A phenylalanine on a loop of the target, a DUF1462 family protein, lay at the heart of the site, ringed by side chains from a nanobody's framework and all three of its binding loops (CDRs).

Target sequence: MEQPVTVRIFGTLIACREGTVDAWRDTAAFARRALGKRFGNRVAVEYYALFSPEMDRFPEVVALVAAGQGQVPLVFVEGELLSSGGKVSVPDIRRRLEAIGLKPQL

Starting nanobody: EVQLVESGGGLVQPGGSLRLSCAASDYTLSLANVGWYRQAPGKGREFVAAIYTDGGTDYADSVKGRFTISRDNSKNTVYLQMNSLRAEDTAVYYCAADVPRGELKIYWGQGTQVTVSS

In silico complex, binder last:
């Protein structure tokens, strides 16, 4: 059985006028749907909030951010950094997945 | 420029208590999520606690029931009350805040040392 290719997105809650919104979690959900359409179950998209206990699984990501060498949102594909800061780009994720050999299912 | 300054660290016996403070300049902390991380010698930074802009909180399993994070908006300060301290809590404690000024940036303080020793 082939394991899916993992896309990991690291973000944070965003304060706004009406409270706190986890916009990066919504963006990750959109990416999961879009990439799932193209690649099926051969891609898994995970989302983690910086200020959460789950970050103890990713000390290297915390170290990057603490050293000023990365800013949320961070996107990794199979453990390699794709982007840091700015926006999460589904097209860029798709291109990286295709470059490492994932083929569209349709 | 946003700056975060931690204070309140020190030497304390096992079972003792300390209260750490994280004060901000040039930003209203009630508009930011604020977290505490800690780093023991030879280890990476590990999550301790966070308080979100809506007042929600989260804690590492290792500190639940012993540590309490809170916010005093009148002093633009976030606190970490640490009770029932153990030797394994010895670390430099850092506060961090996500500040959406232009681009979202994570700011970190310089750290405050907590030493739990008998």
């Amino acid at each position: 059985m082939e394991q899916p290719v993992t896309v990991r997105i690291f973000g944070t809650l965003i304060a706004c006028r009406e409270g706190t919104v986890d916009a990066w979690r919504d963006t990750a959900a959109f990416a999961r749907r879009a990439l799932g359409k193209r690649f099926g179950n051969r891609v898994a998209v995970e989302y983690y909030a910086l200020f959460s206990p789950e970050m103890d699984r990713f000390p290297e990501v915390v170290a990057l951010v603490a050293a000023g060498q990365g800013q949320v949102p961070l996107v990794f594909v199979e453990g390699e950094l794709l982007s840091s800061g700015g926006k999460v780009s589904v097209p860029d994720i798709r291109r990286r997945l295709e470059a490492i050999g994932l083929k569209p299912q349709l | 420029e946003v700056q975060l300054v931690e204070s309140g660290g020190g030497l304390v016996q096992p079972g003792g208590s300390l209260r750490l403070s994280c004060a901000a300049s040039d930003y209203t902390l009630s508009l930011a999520n604020v977290g505490w991380y800690r780093q023991a010698p030879g280890k990476g930074r590990e999550f301790v606690a966070a308080i979100y802009t809506d007042g929600g909180t989260d804690y590492a399993d290792s500190v639940k029931g012993r540590f309490t994070i809170s916010r005093d908006n009148s002093k633009n300060t976030v606190y970490l009350q640490m009770n029932s301290l153990r030797a394994e809590d010895t670390a430099v404690y850092y506060c961090a805040a996500d500040v959406p000024r232009g681009e979202l940036k994570i700011y970190w303080g310089q750290g405050t040392q907590v030493t739990v020793s008998s």

That residue was the target's Phe51. Numbering runs sequentially along each chain, without antibody conventions. Every swap was made in the nanobody, and each trial was compared with the best design so far, called the reference. All structures and binding outcomes here were computed, and none was measured.

## Trial 1: Position 98

The CDR3 swap p.Asp98Trp was predicted to bind worse than the starting design. Aspartate had hydrogen-bonded to target Thr12. Tryptophan lost that bond and reached target Val72, while the binder's Leu104 lost its contacts with Thr12 and Val72, suggesting that the large ring displaced its neighbour.

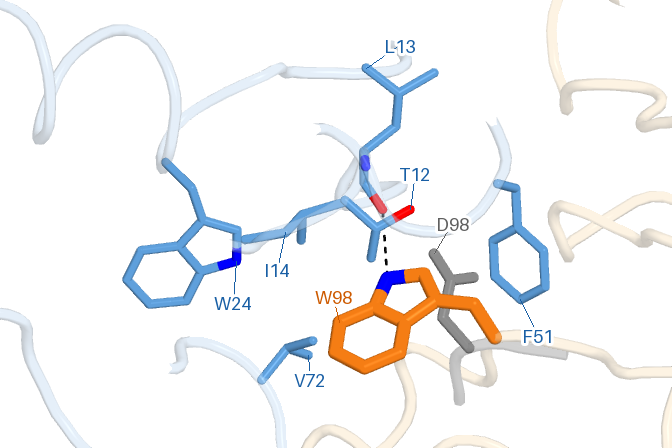
The swap p.Asp98Trp, with the old side chain gray, the new one orange, and target residues including Thr12, Phe51 and Val72 blue. Here and below, any dashes link polar atoms that lie close in one sampled model; only those that persist from model to model count as bonds in the text.

## Trial 2: Position 53

With p.Thr53Val in CDR2, the design scored about level with the reference, which stayed. Both similarly shaped side chains rested against target Ala15, so the threonine hydroxyl appeared dispensable.

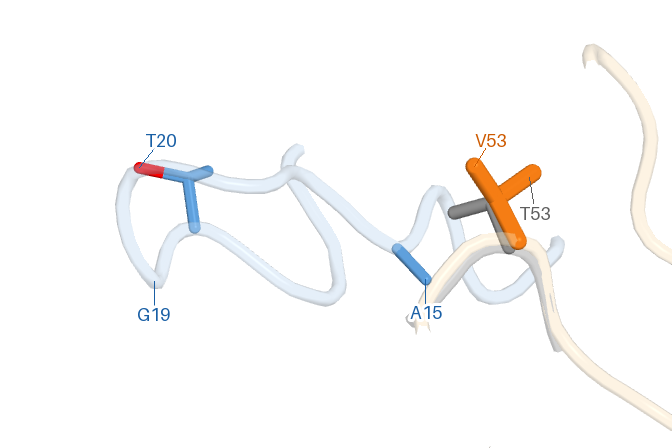
The swap p.Thr53Val beside target Ala15, Gly19 and Thr20.

## Trial 3: Positions 31, 50 and 105

Together, p.Leu31Tyr, p.Ala50Asp and p.Lys105Ser scored far below the reference. No reliable binding arrangement emerged. The binder's Ala50 had grazed target Phe51, so burying a charge beside that ring may have been costly, though no swap was tested alone.

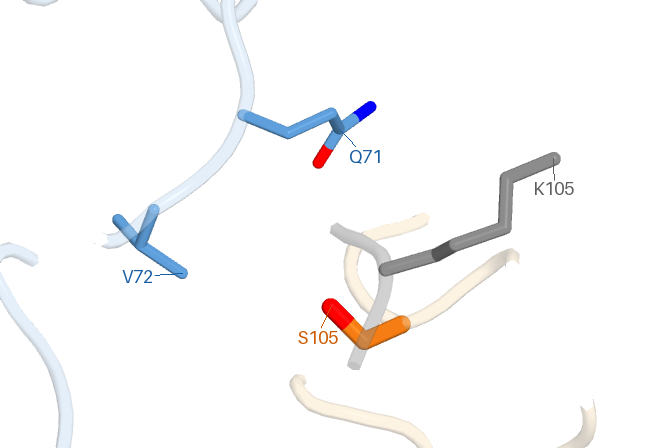
The swap p.Lys105Ser, laid onto the earlier design's pose, near target Gln71 and Val72.

## Trial 4: Positions 53, 58 and 104

The combination of p.Thr53Val, p.Asp58Glu and p.Leu104Ile was predicted to bind better and became the reference. In CDR3, Ile104 kept target Val72 and exchanged Thr12 for Ile14, a more hydrophobic partner. In CDR2, Glu58 stayed against target Pro53, while Val53 let go of Ala15. A closer hydrophobic match at 104 was plausible, but this trial did not isolate it.

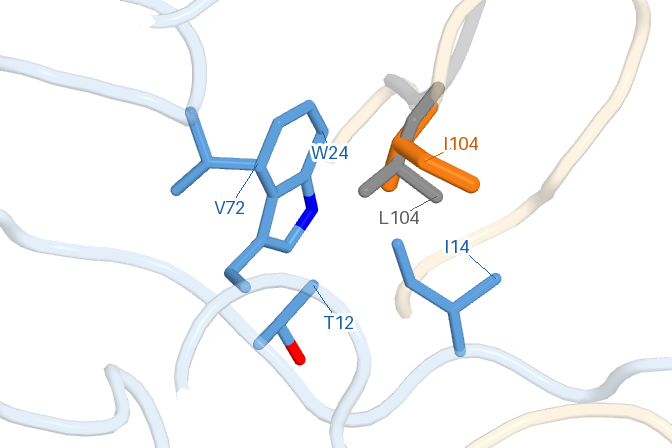
The swap p.Leu104Ile among target Thr12, Ile14, Trp24 and Val72.

## Trial 5: Positions 96, 98 and 105

A variant carrying p.Ala96Val, p.Asp98Arg and p.Lys105Arg scored far below the new reference and could not be placed reliably on the target. The binder's Ala96 and Asp98 had both lain against target Phe51, so crowding or the charge reversal might have been responsible.

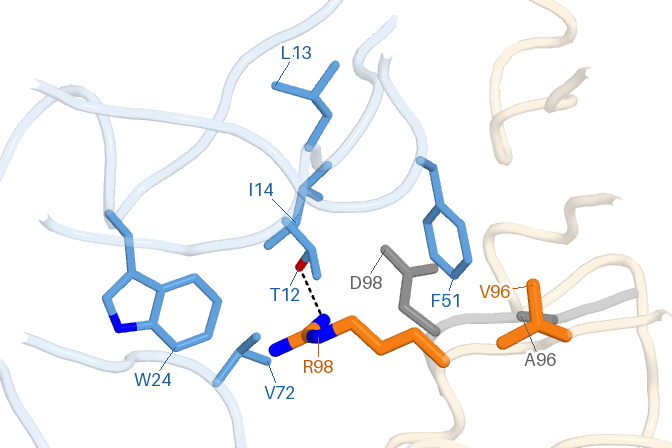
The swaps p.Asp98Arg and p.Ala96Val with target Thr12, Trp24 and Phe51.

## Trial 6: Positions 52, 54 and 104

Predicted binding was essentially unchanged by p.Tyr52Asp, p.Asp54Tyr and p.Ile104Val, and none was kept. Position 52 lost its hydrogen bond to the backbone of target Phe51, and the shorter Val104 no longer reached Ile14. Meanwhile, the new Tyr54 leaned on target Thr20 and hydrogen-bonded to its backbone, perhaps offsetting those losses.

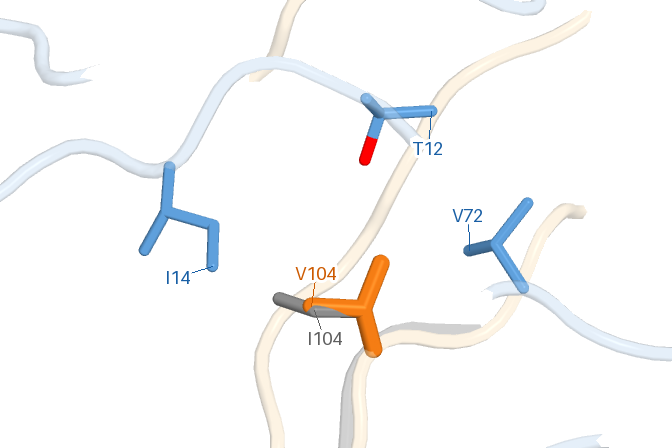
The swap p.Ile104Val near target Thr12, Ile14 and Val72.

## Trial 7: Positions 33, 54 and 98

With p.Asn33Trp, p.Asp54Val and p.Asp98Ser, the nanobody was predicted to bind far worse, and its placement was uncertain. In the reference, Asn33 of CDR1 hydrogen-bonded to the backbone of target Leu13, and Asp98 to Thr12. Changing both partners of this loop, one to a bulky ring, may have disrupted the fit.

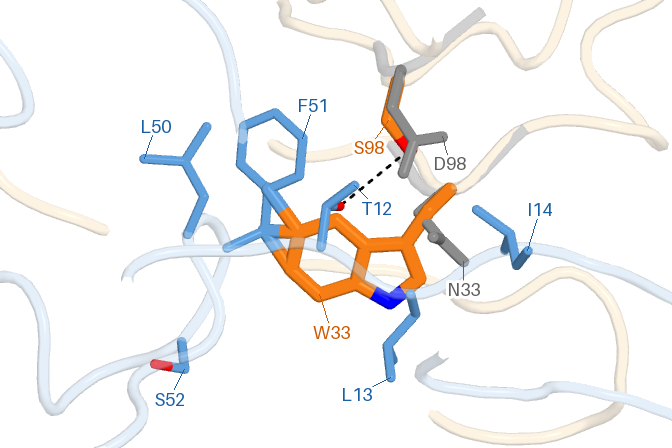
The swaps p.Asn33Trp and p.Asp98Ser with target Thr12, Leu13 and Phe51.

## Trial 8: Position 53

The reversion p.Val53Thr scored on a par with the reference, so valine remained. Threonine only brushed target Ile14 and Ala15. Together with trial 2, this suggested that the gain in trial 4 came from position 58, position 104 or both.

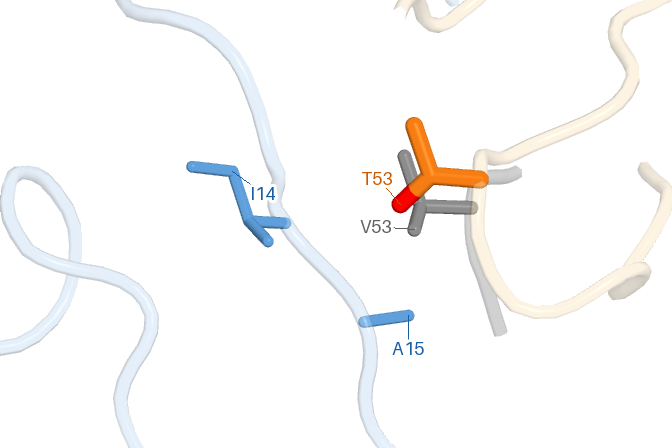
The swap p.Val53Thr beside target Ile14 and Ala15.

## Trial 9: Positions 33, 58 and 97

The set p.Asn33Met, p.Glu58Tyr and p.Ala97Thr scored below the reference. Methionine touched target Leu13 and Phe51 but lacked asparagine's hydrogen bond to the Leu13 backbone. Tyr58 made little contact with target Pro53, and Thr97, like alanine, only skimmed Phe51. Either the missing bond or the looser packing could have contributed.

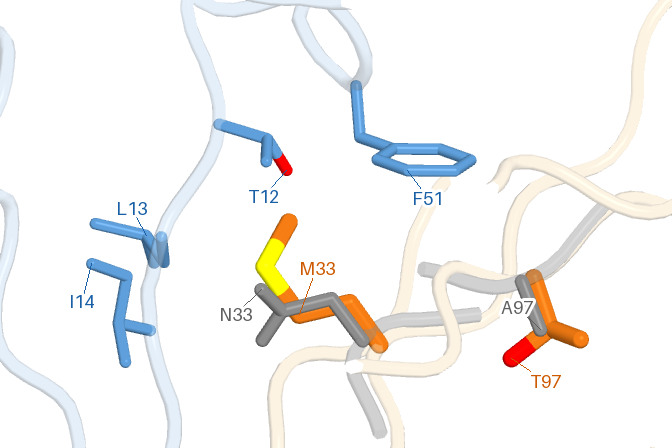
The swaps p.Asn33Met and p.Ala97Thr near target Leu13 and Phe51.

## Trial 10: Position 98

On its own, p.Asp98Asn was predicted to bind worse. The contacts did not explain this: asparagine kept the hydrogen bond to target Thr12 and the packing against Phe51, and added a bond to the Leu13 backbone. Since the two side chains are nearly the same size, the negative charge may have mattered.

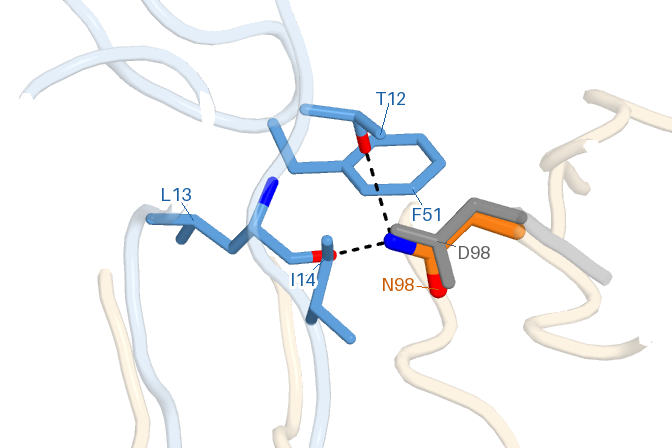
The swap p.Asp98Asn with target Thr12, Leu13 and Phe51.

## Trial 11: Positions 52, 58 and 59

Combining p.Tyr52Trp, p.Glu58Asp and p.Tyr59Leu gave a design that scored below the reference. Trp52 spread across target Leu13, Ala49 and Phe51 without tyrosine's backbone hydrogen bond, while positions 58 and 59 met target Pro53 much as before. Trial 6 had lost the same bond at no net cost, so ring bulk or the other swaps were also candidates.

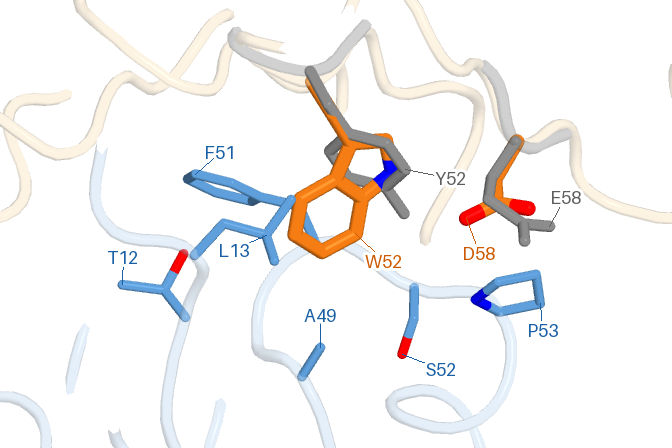
The swaps p.Tyr52Trp and p.Glu58Asp with target Leu13, Ala49, Phe51 and Pro53.

## Trial 12: Position 100

The CDR3 swap p.Pro100Arg scored above the reference and was carried forward. Proline had made no lasting contact, and arginine only grazed target Ile14 and Val21. Elsewhere, the binder's Ile104 moved from target Ile14 to Trp24, and its Asn33 lost the bond to the Leu13 backbone. Removing proline's backbone constraint may have let CDR3 settle differently.

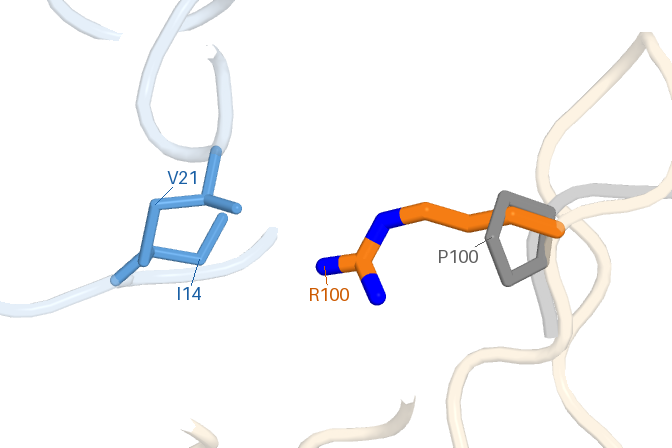
The swap p.Pro100Arg near target Ile14 and Val21.

## Trial 13: Position 98

The design with p.Asp98Gly was predicted to bind worse than the updated reference. Aspartate had fitted against target Thr12 and Phe51, whereas glycine scarcely reached Phe51, and the binder's Ile106 lost target Val72. New hydrogen bonds from the binder's Asn33 apparently could not make up for the missing side chain.

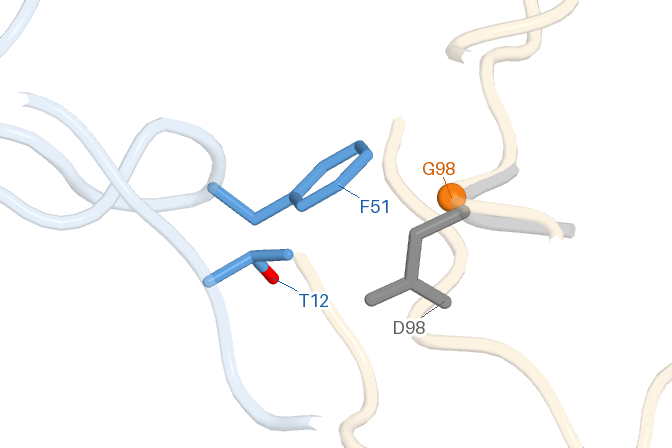
The swap p.Asp98Gly beside target Thr12 and Phe51.

## Trial 14: Positions 59, 105 and 106

The swaps p.Tyr59Phe, p.Lys105Tyr and p.Ile106Val roughly tied with the reference and were not retained. Tyr105 settled against target Gln71, and CDR3 gained hydrogen bonds to the backbones of target Val72 and Gly86. However, the smaller Val106 traded target Leu50 and Val72 for Phe51, and Ile104 lost Trp24. Gains and losses seemed to cancel.

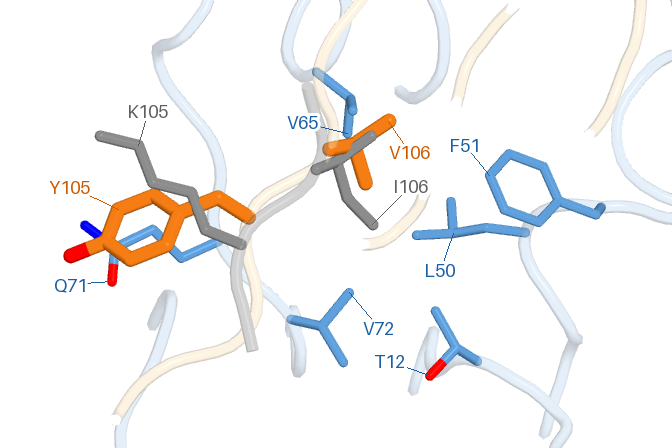
The swaps p.Ile106Val and p.Lys105Tyr among target Leu50, Phe51, Val65, Gln71 and Val72.

## Trial 15: Position 52

After p.Tyr52Phe, predicted binding was about the same, and tyrosine stayed. Removing the hydroxyl removed the hydrogen bond to the backbone of target Phe51, but the ring nestled against Leu13 and Phe51. Nonpolar contact appeared able to stand in for that bond.

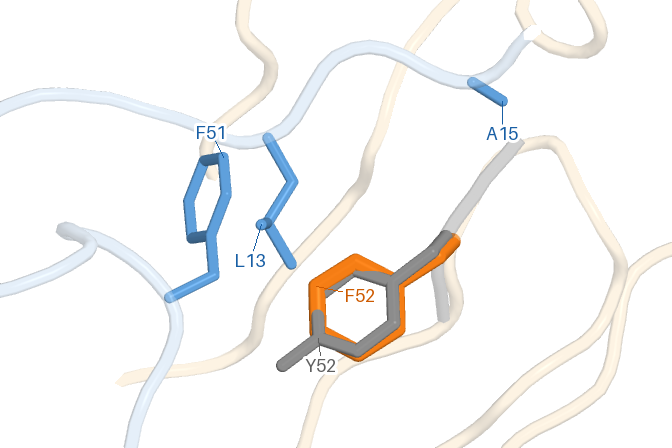
The swap p.Tyr52Phe with target Leu13, Ala15 and Phe51.

## Trial 16: Positions 35, 54 and 104

A design bearing p.Gly35Tyr, p.Asp54Glu and p.Ile104Pro scored far below the reference and yielded no dependable model of the complex. The binder's Gly35 had sat close to target Phe51, where a tyrosine might not fit. Proline could also have distorted CDR3 where Ile104 had met target Trp24 and Val72.

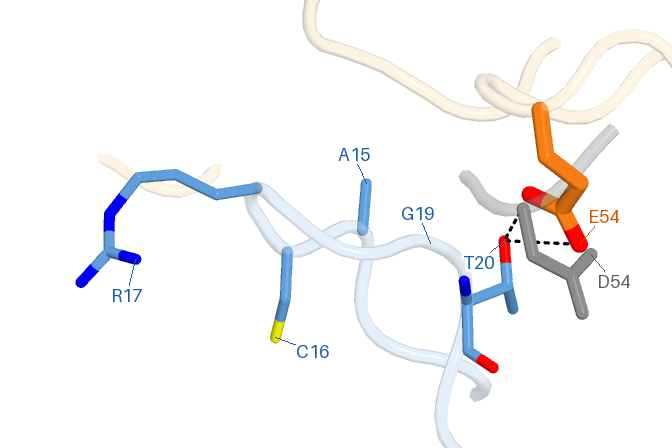
The swap p.Asp54Glu near target Ala15, Cys16, Arg17 and Thr20.

## Trial 17: Position 98

The swap p.Asp98Glu was predicted to bind far worse. Glutamate preserved the charge and the contact with target Phe51 but lost Thr12. The binder's Ala50 also came away from Phe51, and its Ile104 from Trp24. Charge alone was evidently insufficient, and the extra methylene may have disturbed the surrounding fit.

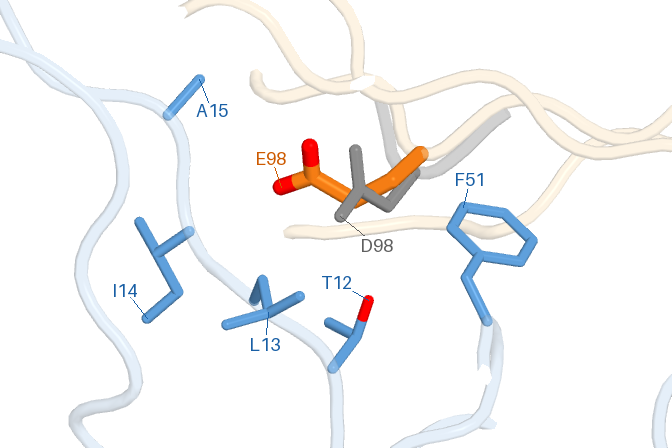
The swap p.Asp98Glu with target Thr12, Leu13 and Phe51.

## What the predictions favored

The best design was the reference from trial 12, carrying p.Thr53Val, p.Asp58Glu, p.Pro100Arg and p.Leu104Ile. It was predicted to bind far better than the start, although its modelled interface was only moderately certain.

Final nanobody: EVQLVESGGGLVQPGGSLRLSCAASDYTLSLANVGWYRQAPGKGREFVAAIYVDGGTEYADSVKGRFTISRDNSKNTVYLQMNSLRAEDTAVYYCAADVRRGEIKIYWGQGTQVTVSS

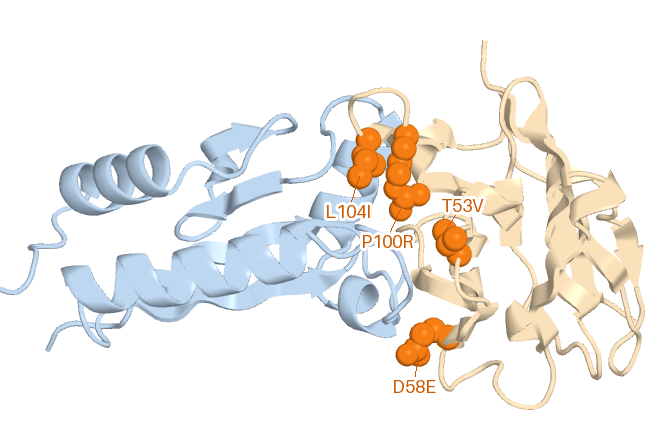
The final complex, with the target pale blue, the binder pale orange and the side chains that differ from the start as orange spheres.

The predictions favored a binder that enclosed target Phe51 with Asn33, Phe47, Ala50, Ala96 and Asp98. Aspartate at 98 was the clearest preference: tryptophan, asparagine, glycine and glutamate each scored below it, suggesting a need for both short length and negative charge. In CDR3, branched hydrophobic side chains at 104 and 106 covered target Trp24, Leu50, Val65 and Val72, and arginine was preferred to proline at 100. The framework's Tyr37, Arg45 and Trp108 extended the interface over target Val62, Val65 and Ala66, but, like Phe47, were never varied.

In CDR2, position 52 accepted tyrosine or phenylalanine, and 53 threonine or valine, while Glu58 lay against target Pro53 without its benefit being isolated. The predictions argued against replacing Asp98 and, more tentatively because those swaps came in groups, against proline at 104 or added bulk or charge at binder positions 33, 35, 50 and 96 around the target's central phenylalanine.